# A minibinder against a Hyphomicrobiales dehydratase

The surface this binder covers, on a dehydratase from Hyphomicrobiales, is made of helices and neighboring loops, with aromatic and greasy side chains, charged groups and exposed backbone. Nothing here is measured: every structure and outcome comes from a predictive model.

Target: MSDQSYFELLQPGIVTQIGSHTFERREVIDFATKYDPQPFHLSDDAAKNSLFGGLCASGWHTASVWMRLNVDNGRAALIEALNYKGPPPVTGISPGVRNIRWTHPVFVGDTIRYQNTTTDKRPMASRPGWGIASSKAEGFNQDGKLVFTQEGSLFLRVD

Starting binder, 65 residues with three helices: SEVDISDLDDNELSMLALAIMLAYAIETSGGNFSDEEREYAEEGLKMLQSMSPKQRKAFFRKMSS

The predicted pose of the binder on its target:
Amino acid sequence: MSDQSYFELLQPGIVTQIGSHTFERREVIDFATKYDPQPFHLSDDAAKNSLFGGLCASGWHTASVWMRLNVDNGRAALIEALNYKGPPPVTGISPGVRNIRWTHPVFVGDTIRYQNTTTDKRPMASRPGWGIASSKAEGFNQDGKLVFTQEGSLFLRVD
Amino acid sequence: SEVDISDLDDNELSMLALAIMLAYAIETSGGNFSDEEREYAEEGLKMLQSMSPKQRKAFFRKMSS
Repeated sequence: MSDQSYFELLQPGIVTQIGSHTFERREVIDFATKYDPQPFHLSDDAAKNSLFGGLCASGWHTASVWMRLNVDNGRAALIEALNYKGPPPVTGISPGVRNIRWTHPVFVGDTIRYQNTTTDKRPMASRPGWGIASSKAEGFNQDGKLVFTQEGSLFLRVD
Repeated sequence: SEVDISDLDDNELSMLALAIMLAYAIETSGGNFSDEEREYAEEGLKMLQSMSPKQRKAFFRKMSS
């Protein structure tokens, strides 16, 4: 009878778990070498003398793992949480990310659990048939400590 | 001359951050990515790689504040 679209089913407050990742020593060093070569991401000696006090992952590494997990698992997790049965949602390009915060170091050996929370949805008057969904991403270490947050948006069809 | 991170507006910083994260996802994900996504990530990675270590530190601090 009534077939709600993916956009209609979205609502603020829905939380989805998109996966976990353990930050191993080799990958932490390899990522930093390629993307963020700061001494405290590359060697134990430099890291001991830093404000972090131990070898830790680049904040970019932490955020990038979120992107991988989001691409791999994010849509499916939300489809399941919404109990959505229709055709795959049609999405547009993201307008970017905002308010990226690294609130606690991610040390070698830490396991970070990532989740997304839908925070808003609105139809776009300027682009009929399209809407924008907003979300918050969060990462927590094995002790439940928040290590990462950011805000993002995604354009999607409303129908 | 050095790229002055303070000259990038919030949209440019946001796009660069997204490009770096996408570059990682392309290398590590089992999923398929469009030519447009690959080009976007490549352009962002090139910009990051053109920065001096000082400029990269400044970018990191600005995105983490």

Each mutant is built on the incumbent, the best design so far, and compared with it. Substitutions are always in the binder, and the target's residues are identified as such.

1. Is S14Y/M21S/E27K predicted to bind better or worse than the starting design? In helix 1, S14 hydrogen-bonds to the backbone of target V97, M21 lies against target A63, S64, M67 and V97, and E27 grazes target K34 and Y35. Far worse, the prediction says, with no reliable placement on the target. Losing the serine's bond, shrinking the methionine or putting lysine near lysine could each contribute.

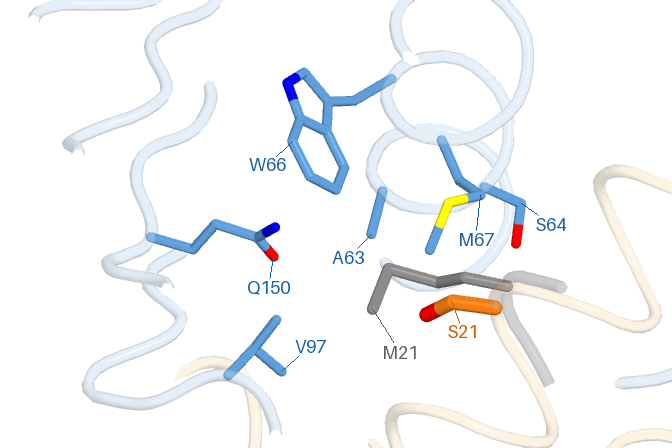
M21S, overlaid on the earlier pose near target A63, S64, M67 and V97, with the old side chain gray, the new one orange and the target's residues blue. Each close-up shows one of several predicted models, with close polar atoms joined by dashes; only those that persist from model to model count as bonds in the text.

2. How does A23M/T28E rate? Both sites are in helix 1, where A23 brushes target Y35 and T28 brushes target R68. Most likely very harmful: the model finds no convincing pose. Longer side chains may crowd the interface, but such faint contacts explain little.

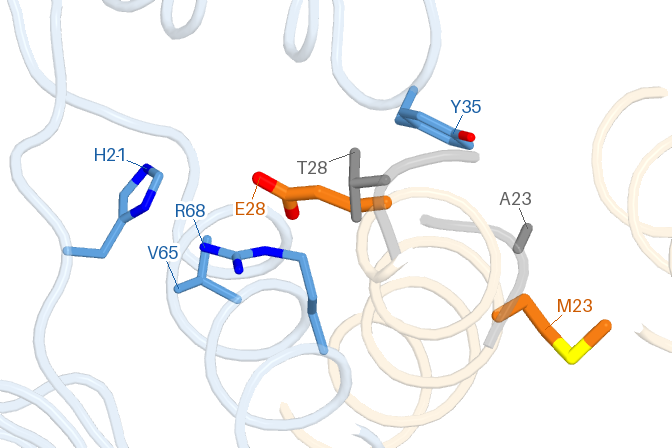
T28E and A23M, overlaid on the earlier pose near target Y35, V65 and R68.

3. Does L45E/L48F increase predicted binding, decrease it or leave it unchanged? Both leucines, in helix 2, rest on target Y35. Predicted binding increases, and this mutant becomes the incumbent. E45 forms a salt bridge with target K34 and hydrogen-bonds to target Y35, and both new side chains lie against that tyrosine. The pair plausibly suits a patch that is both charged and aromatic, though their shares cannot be separated.

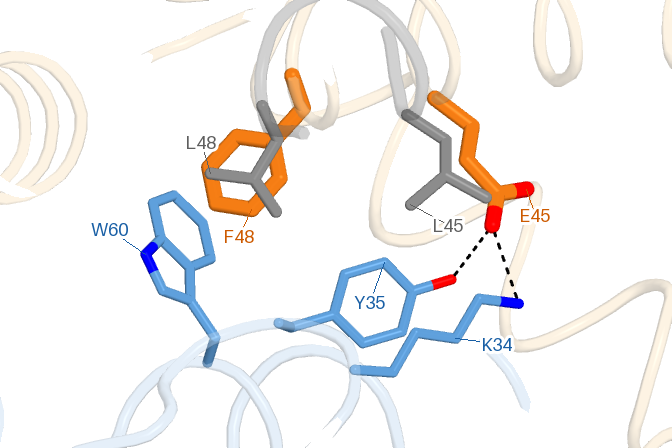
L45E and L48F with target K34, Y35 and W60.

4. Does M15S/Y24H damage the interface? In helix 1, M15 touches target P95, while Y24 nestles among target F31, H61, S64, V65 and R68. Yes, binding is predicted to suffer badly, and no dependable pose emerges. Both replacements are smaller and more polar, so lost packing is a reasonable guess.

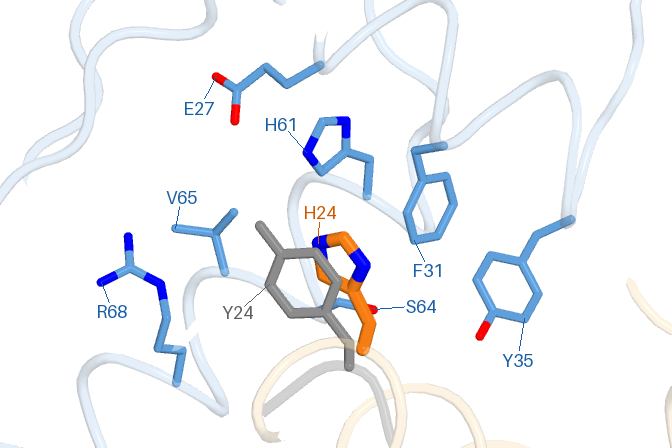
Y24H with target F31, H61, S64, V65 and R68.

5. Should we expect T28D/F48I to improve the binder? T28 in helix 1 just reaches target R68, and F48 in helix 2 leans on target Y35. No, expect a steep decline, with the binder's placement uncertain. Aspartate tends to sit poorly in a helix, and isoleucine lacks a ring to set against the tyrosine; either substitution could be responsible.

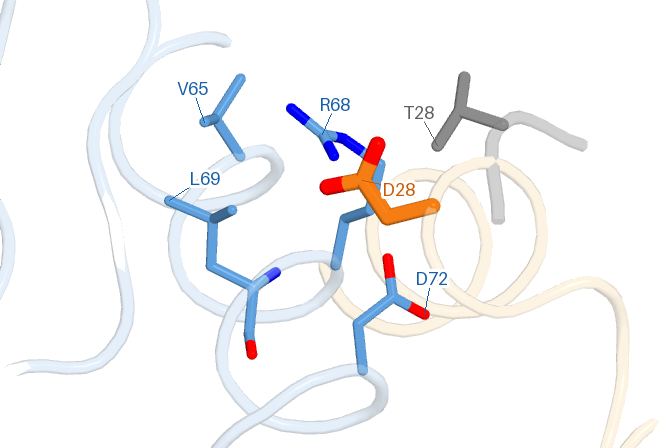
T28D, overlaid on the earlier pose near target V65, R68, L69 and D72.

6. Would A17S/T28A/K62E be expected to bind better or worse than the incumbent? In helix 1, A17 sits against target W60 and T28 skims target R68; K62 in helix 3 has no lasting contact. Far worse in the model, which cannot settle on a pose. A hydroxyl may be unwelcome beside the tryptophan. However, every mutant altering T28 has also fared badly, always with other substitutions present.

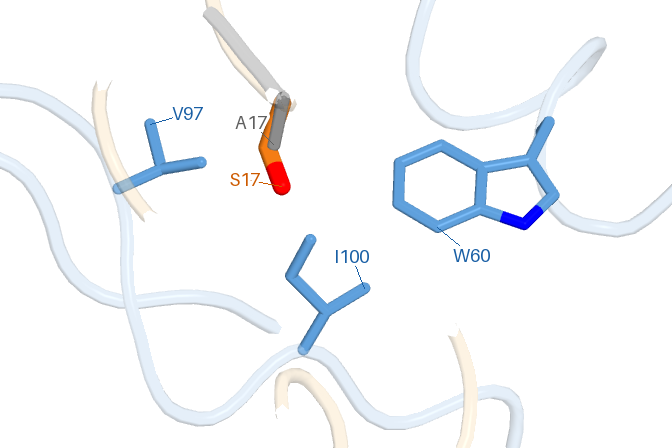
A17S with target W60, V97 and I100.

7. How does I20V/A25K rate? In helix 1, I20 lightly touches target Y35, and A25 fits against target M67 and R68. Very harmful, most likely, and the model gives no trustworthy complex. Lysine brings bulk and positive charge beside an arginine, which seems a bigger disturbance than trimming I20.

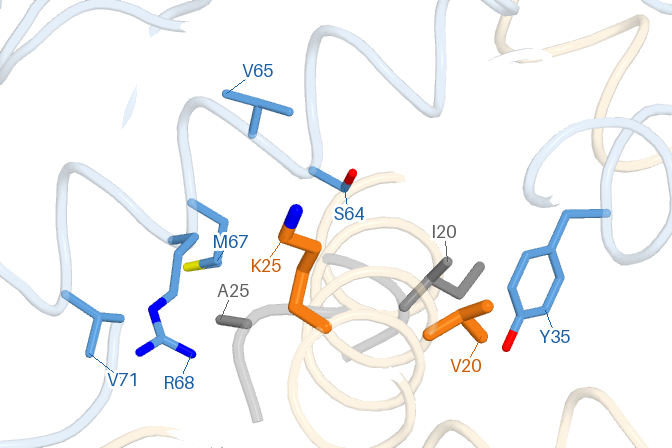
A25K and I20V with target Y35, M67, R68 and V71.

8. Does L18K/F48V raise computed binding, lower it or leave it alone? L18 in helix 1 covers target M67, S94 and G96, and F48 in helix 2 meets target Y35. Predicted binding falls sharply, leaving no credible pose. Burying a charge at 18 could be costly, as could shrinking the side chain at 48.

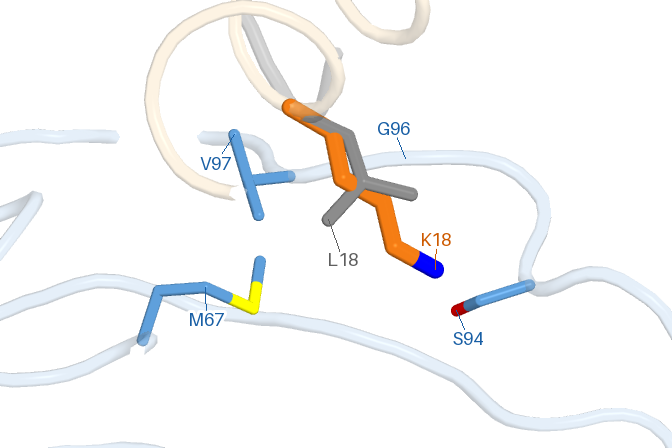
L18K with target M67, S94, G96 and V97.

9. Does L18V/K57Q harm the interface? L18 again starts against target M67, S94 and G96, while K57 in helix 3 grazes target Q38. No, it is predicted to benefit binding, and both substitutions are carried forward. V18 gives up target M67, keeps S94 and G96, and gains V97; Q57 only brushes target D36 and Q38. A compact hydrophobic group may fit this target loop more snugly, though the glutamine could also help.

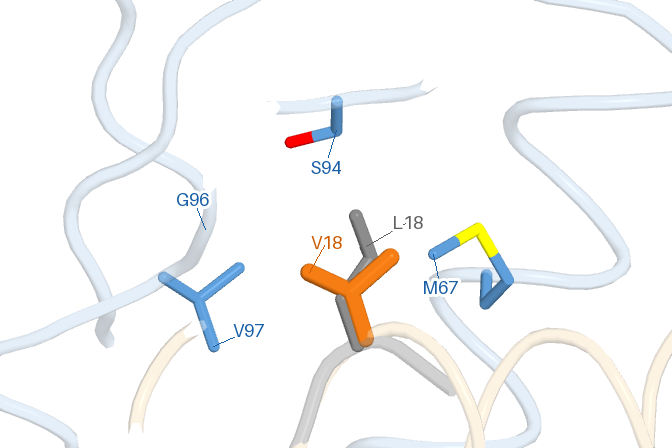
L18V with target M67, S94, G96 and V97.

10. Should E45F/F48Y bring an improvement? In helix 2, E45 holds a salt bridge to target K34 and a hydrogen bond to target Y35, which F48 also touches. No, expect a decline. F45 lies against both target residues without those polar bonds, and Y48 keeps its contact while adding a hydrogen bond to the backbone of target Y35. That addition apparently does not repay the loss of the glutamate.

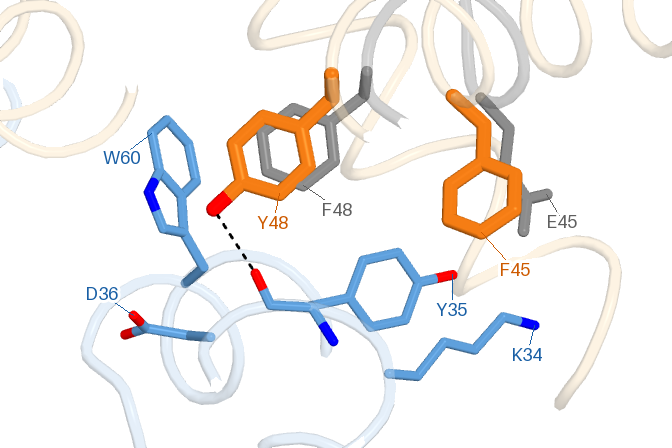
E45F and F48Y with target K34, Y35, D36 and W60.

11. Is A25L/F33S predicted to bind better or worse? A25 in helix 1 adjoins target M67 and R68, and F33, in the following loop, covers target V71. The prediction is far worse, with no firm placement. Leucine, like lysine earlier, may be too large for position 25, while serine removes the ring that shields the valine.

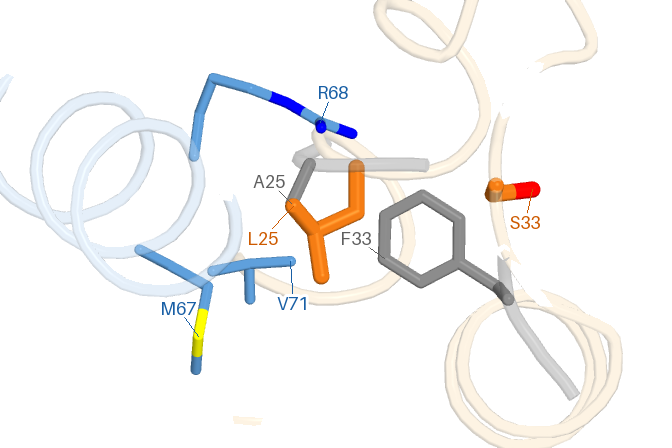
A25L and F33S with target M67, R68 and V71.

12. How does A17P/E45F/F60K rate? A17 in helix 1 and F60 in helix 3 both touch target W60, and E45 in helix 2 bonds to target K34 and Y35. Harmful, most likely. P17 contacts target W60, V97 and I100, F45 makes only nonpolar contact, and K60 leaves target W60 for W102. Elsewhere, F48 reaches target W60 and binder S64 bonds to the backbone of target I100, but S14 loses its bond to target V97 and V18 loses target S94. Proline may distort helix 1, compounding the lost salt bridge.

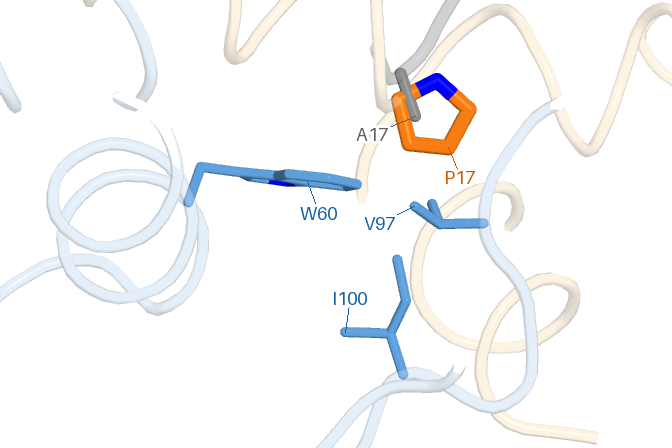
A17P with target W60, V97 and I100.

13. Does V18L/E36A increase modelled binding, decrease it or change nothing? V18 in helix 1 lies along target S94, G96 and V97, and E36 in helix 2 touches target I93. Binding is predicted to decrease. L18 trades target V97 back for M67, and A36 makes no consistent contact. This fits a preference for valine at 18, but the shortened side chain at 36 may matter too.

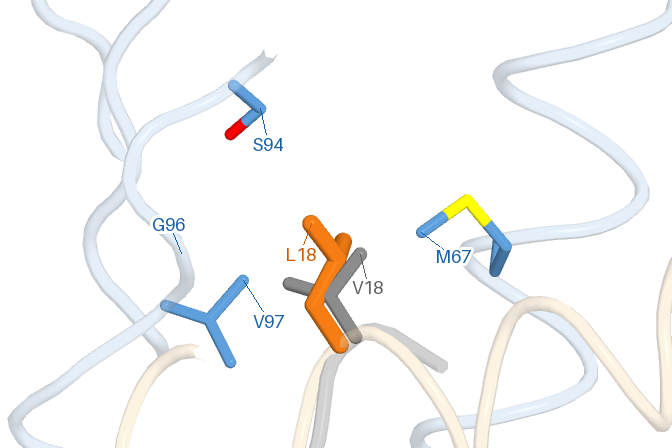
V18L with target M67, S94, G96 and V97.

14. Does M21I/E45L damage the interface? M21 in helix 1 reaches target A63, S64, W66, M67 and V97, while E45 in helix 2 pairs with target K34 and Y35. Yes, binding is expected to suffer greatly. I21 touches target W60, A63 and M67, and L45 holds no stable contact. L22 gains target M67, and Y24 leaves target H61, S64 and V65 for Y35 and W60. Branched isoleucine may unseat helix 1 where flexible methionine fits, and the glutamate's bonds are gone as well.

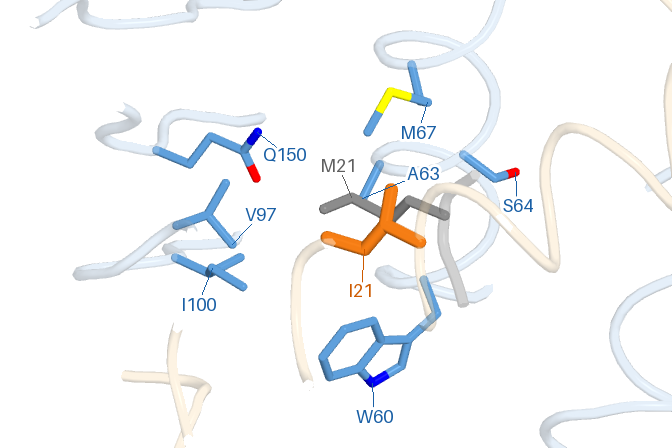
M21I with target W60, A63, S64, M67 and V97.

15. Should we expect Y24S/E36L to help? Y24 in helix 1 occupies the space among target F31, H61, S64, V65 and R68, and E36 in helix 2 meets target I93. No, expect a large decline, with no well-defined pose. Serine, like histidine before it, probably cannot fill the tyrosine's place, although neither is tested alone.

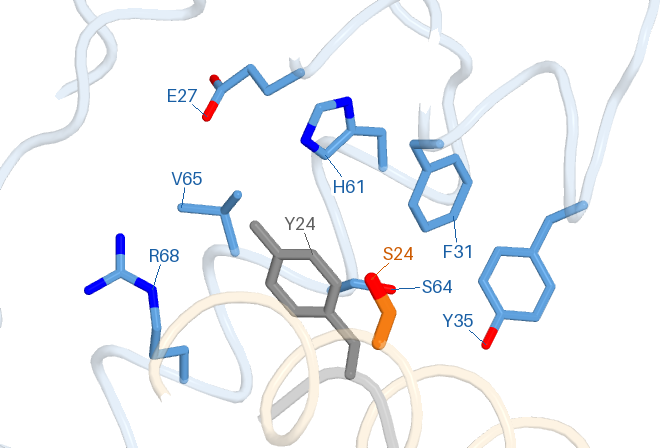
Y24S with target F31, H61, S64, V65 and R68.

16. Would G31R/Y40F/A58E be expected to bind better or worse than the incumbent? G31, in the loop after helix 1, and A58, in helix 3, make no persistent contact; Y40 in helix 2 rests on target I93. Better, by prediction, and this mutant takes over as incumbent. R31 lies against target V71 and hydrogen-bonds to its backbone, F40 keeps target I93, and E58 stays clear. Arginine's reach is a plausible source of the gain, though phenylalanine may also suit the greasy isoleucine.

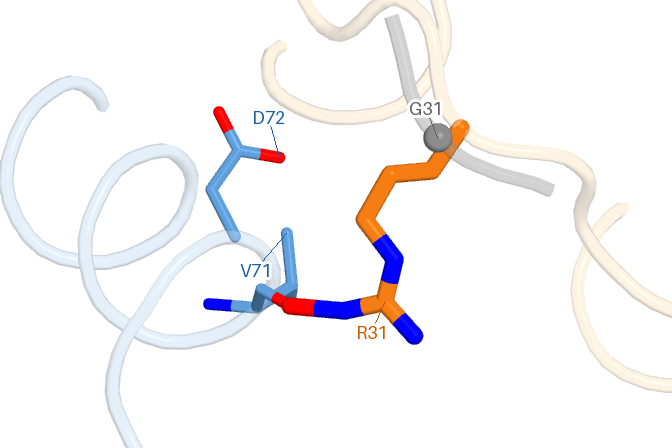
G31R with target V71 and D72.

17. How does D9S/S50R rate? Neither D9, in the loop before helix 1, nor S50, in helix 2, engages the target consistently. Neutral, most likely, so the incumbent stays. The replacements also keep off the target, which presumably explains the lack of effect.

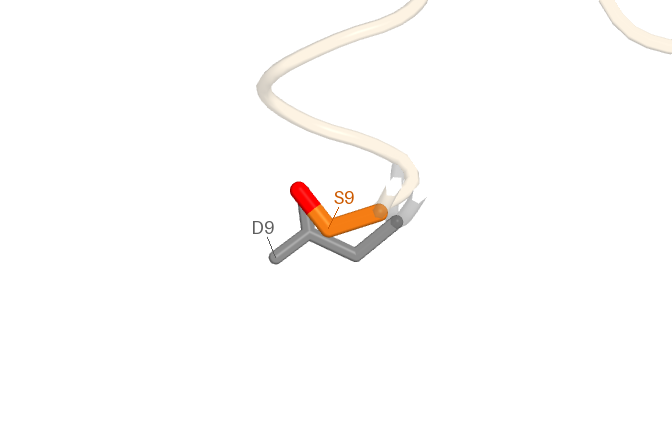
D9S, with no target residue near enough to draw.

The best design overall is mutant 16, which carries L18V/G31R/Y40F/L45E/L48F/K57Q/A58E. It has a confidently modelled interface and is predicted to bind far better than the start.

Final binder: SEVDISDLDDNELSMLAVAIMLAYAIETSGRNFSDEEREFAEEGEKMFQSMSPKQRQEFFRKMSS

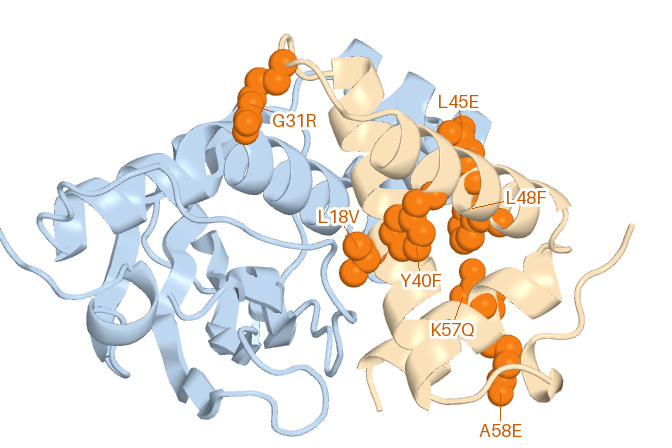
The final complex, with the target pale blue, the binder pale orange and side chains that differ from the start as orange spheres.

What does this target want from a binder? Because substitutions come in groups, the preferences at single positions are inferences. The predictions favor a closely fitted helix 1: serine at 14 to bond with the backbone of target V97, alanine at 17 against target W60, valine at 18 along target S94, G96 and V97, flexible methionine at 21 by target A63 and M67, tyrosine at 24 among target F31, H61 and V65, and alanine at 25 beside target M67 and R68.

Around that helix, they favor glutamate at 45 and phenylalanine at 48 for target K34 and Y35, arginine at 31 and phenylalanine at 33 over target V71, and phenylalanine at 40 on target I93. In helix 3 of the final model, F59 and F60 cover target W60, while M63 and S64 hydrogen-bond through their backbone to the target's N99–R101 stretch.

The predictions disfavor mutants that shrink 24, replace the methionine at 21, enlarge 25, bring charge to 18, put serine or proline at 17, use isoleucine or valine at 48, or make 45 hydrophobic. Replacing T28 also looks risky, for reasons the contacts leave unclear, whereas 9 and 50 appear to tolerate change.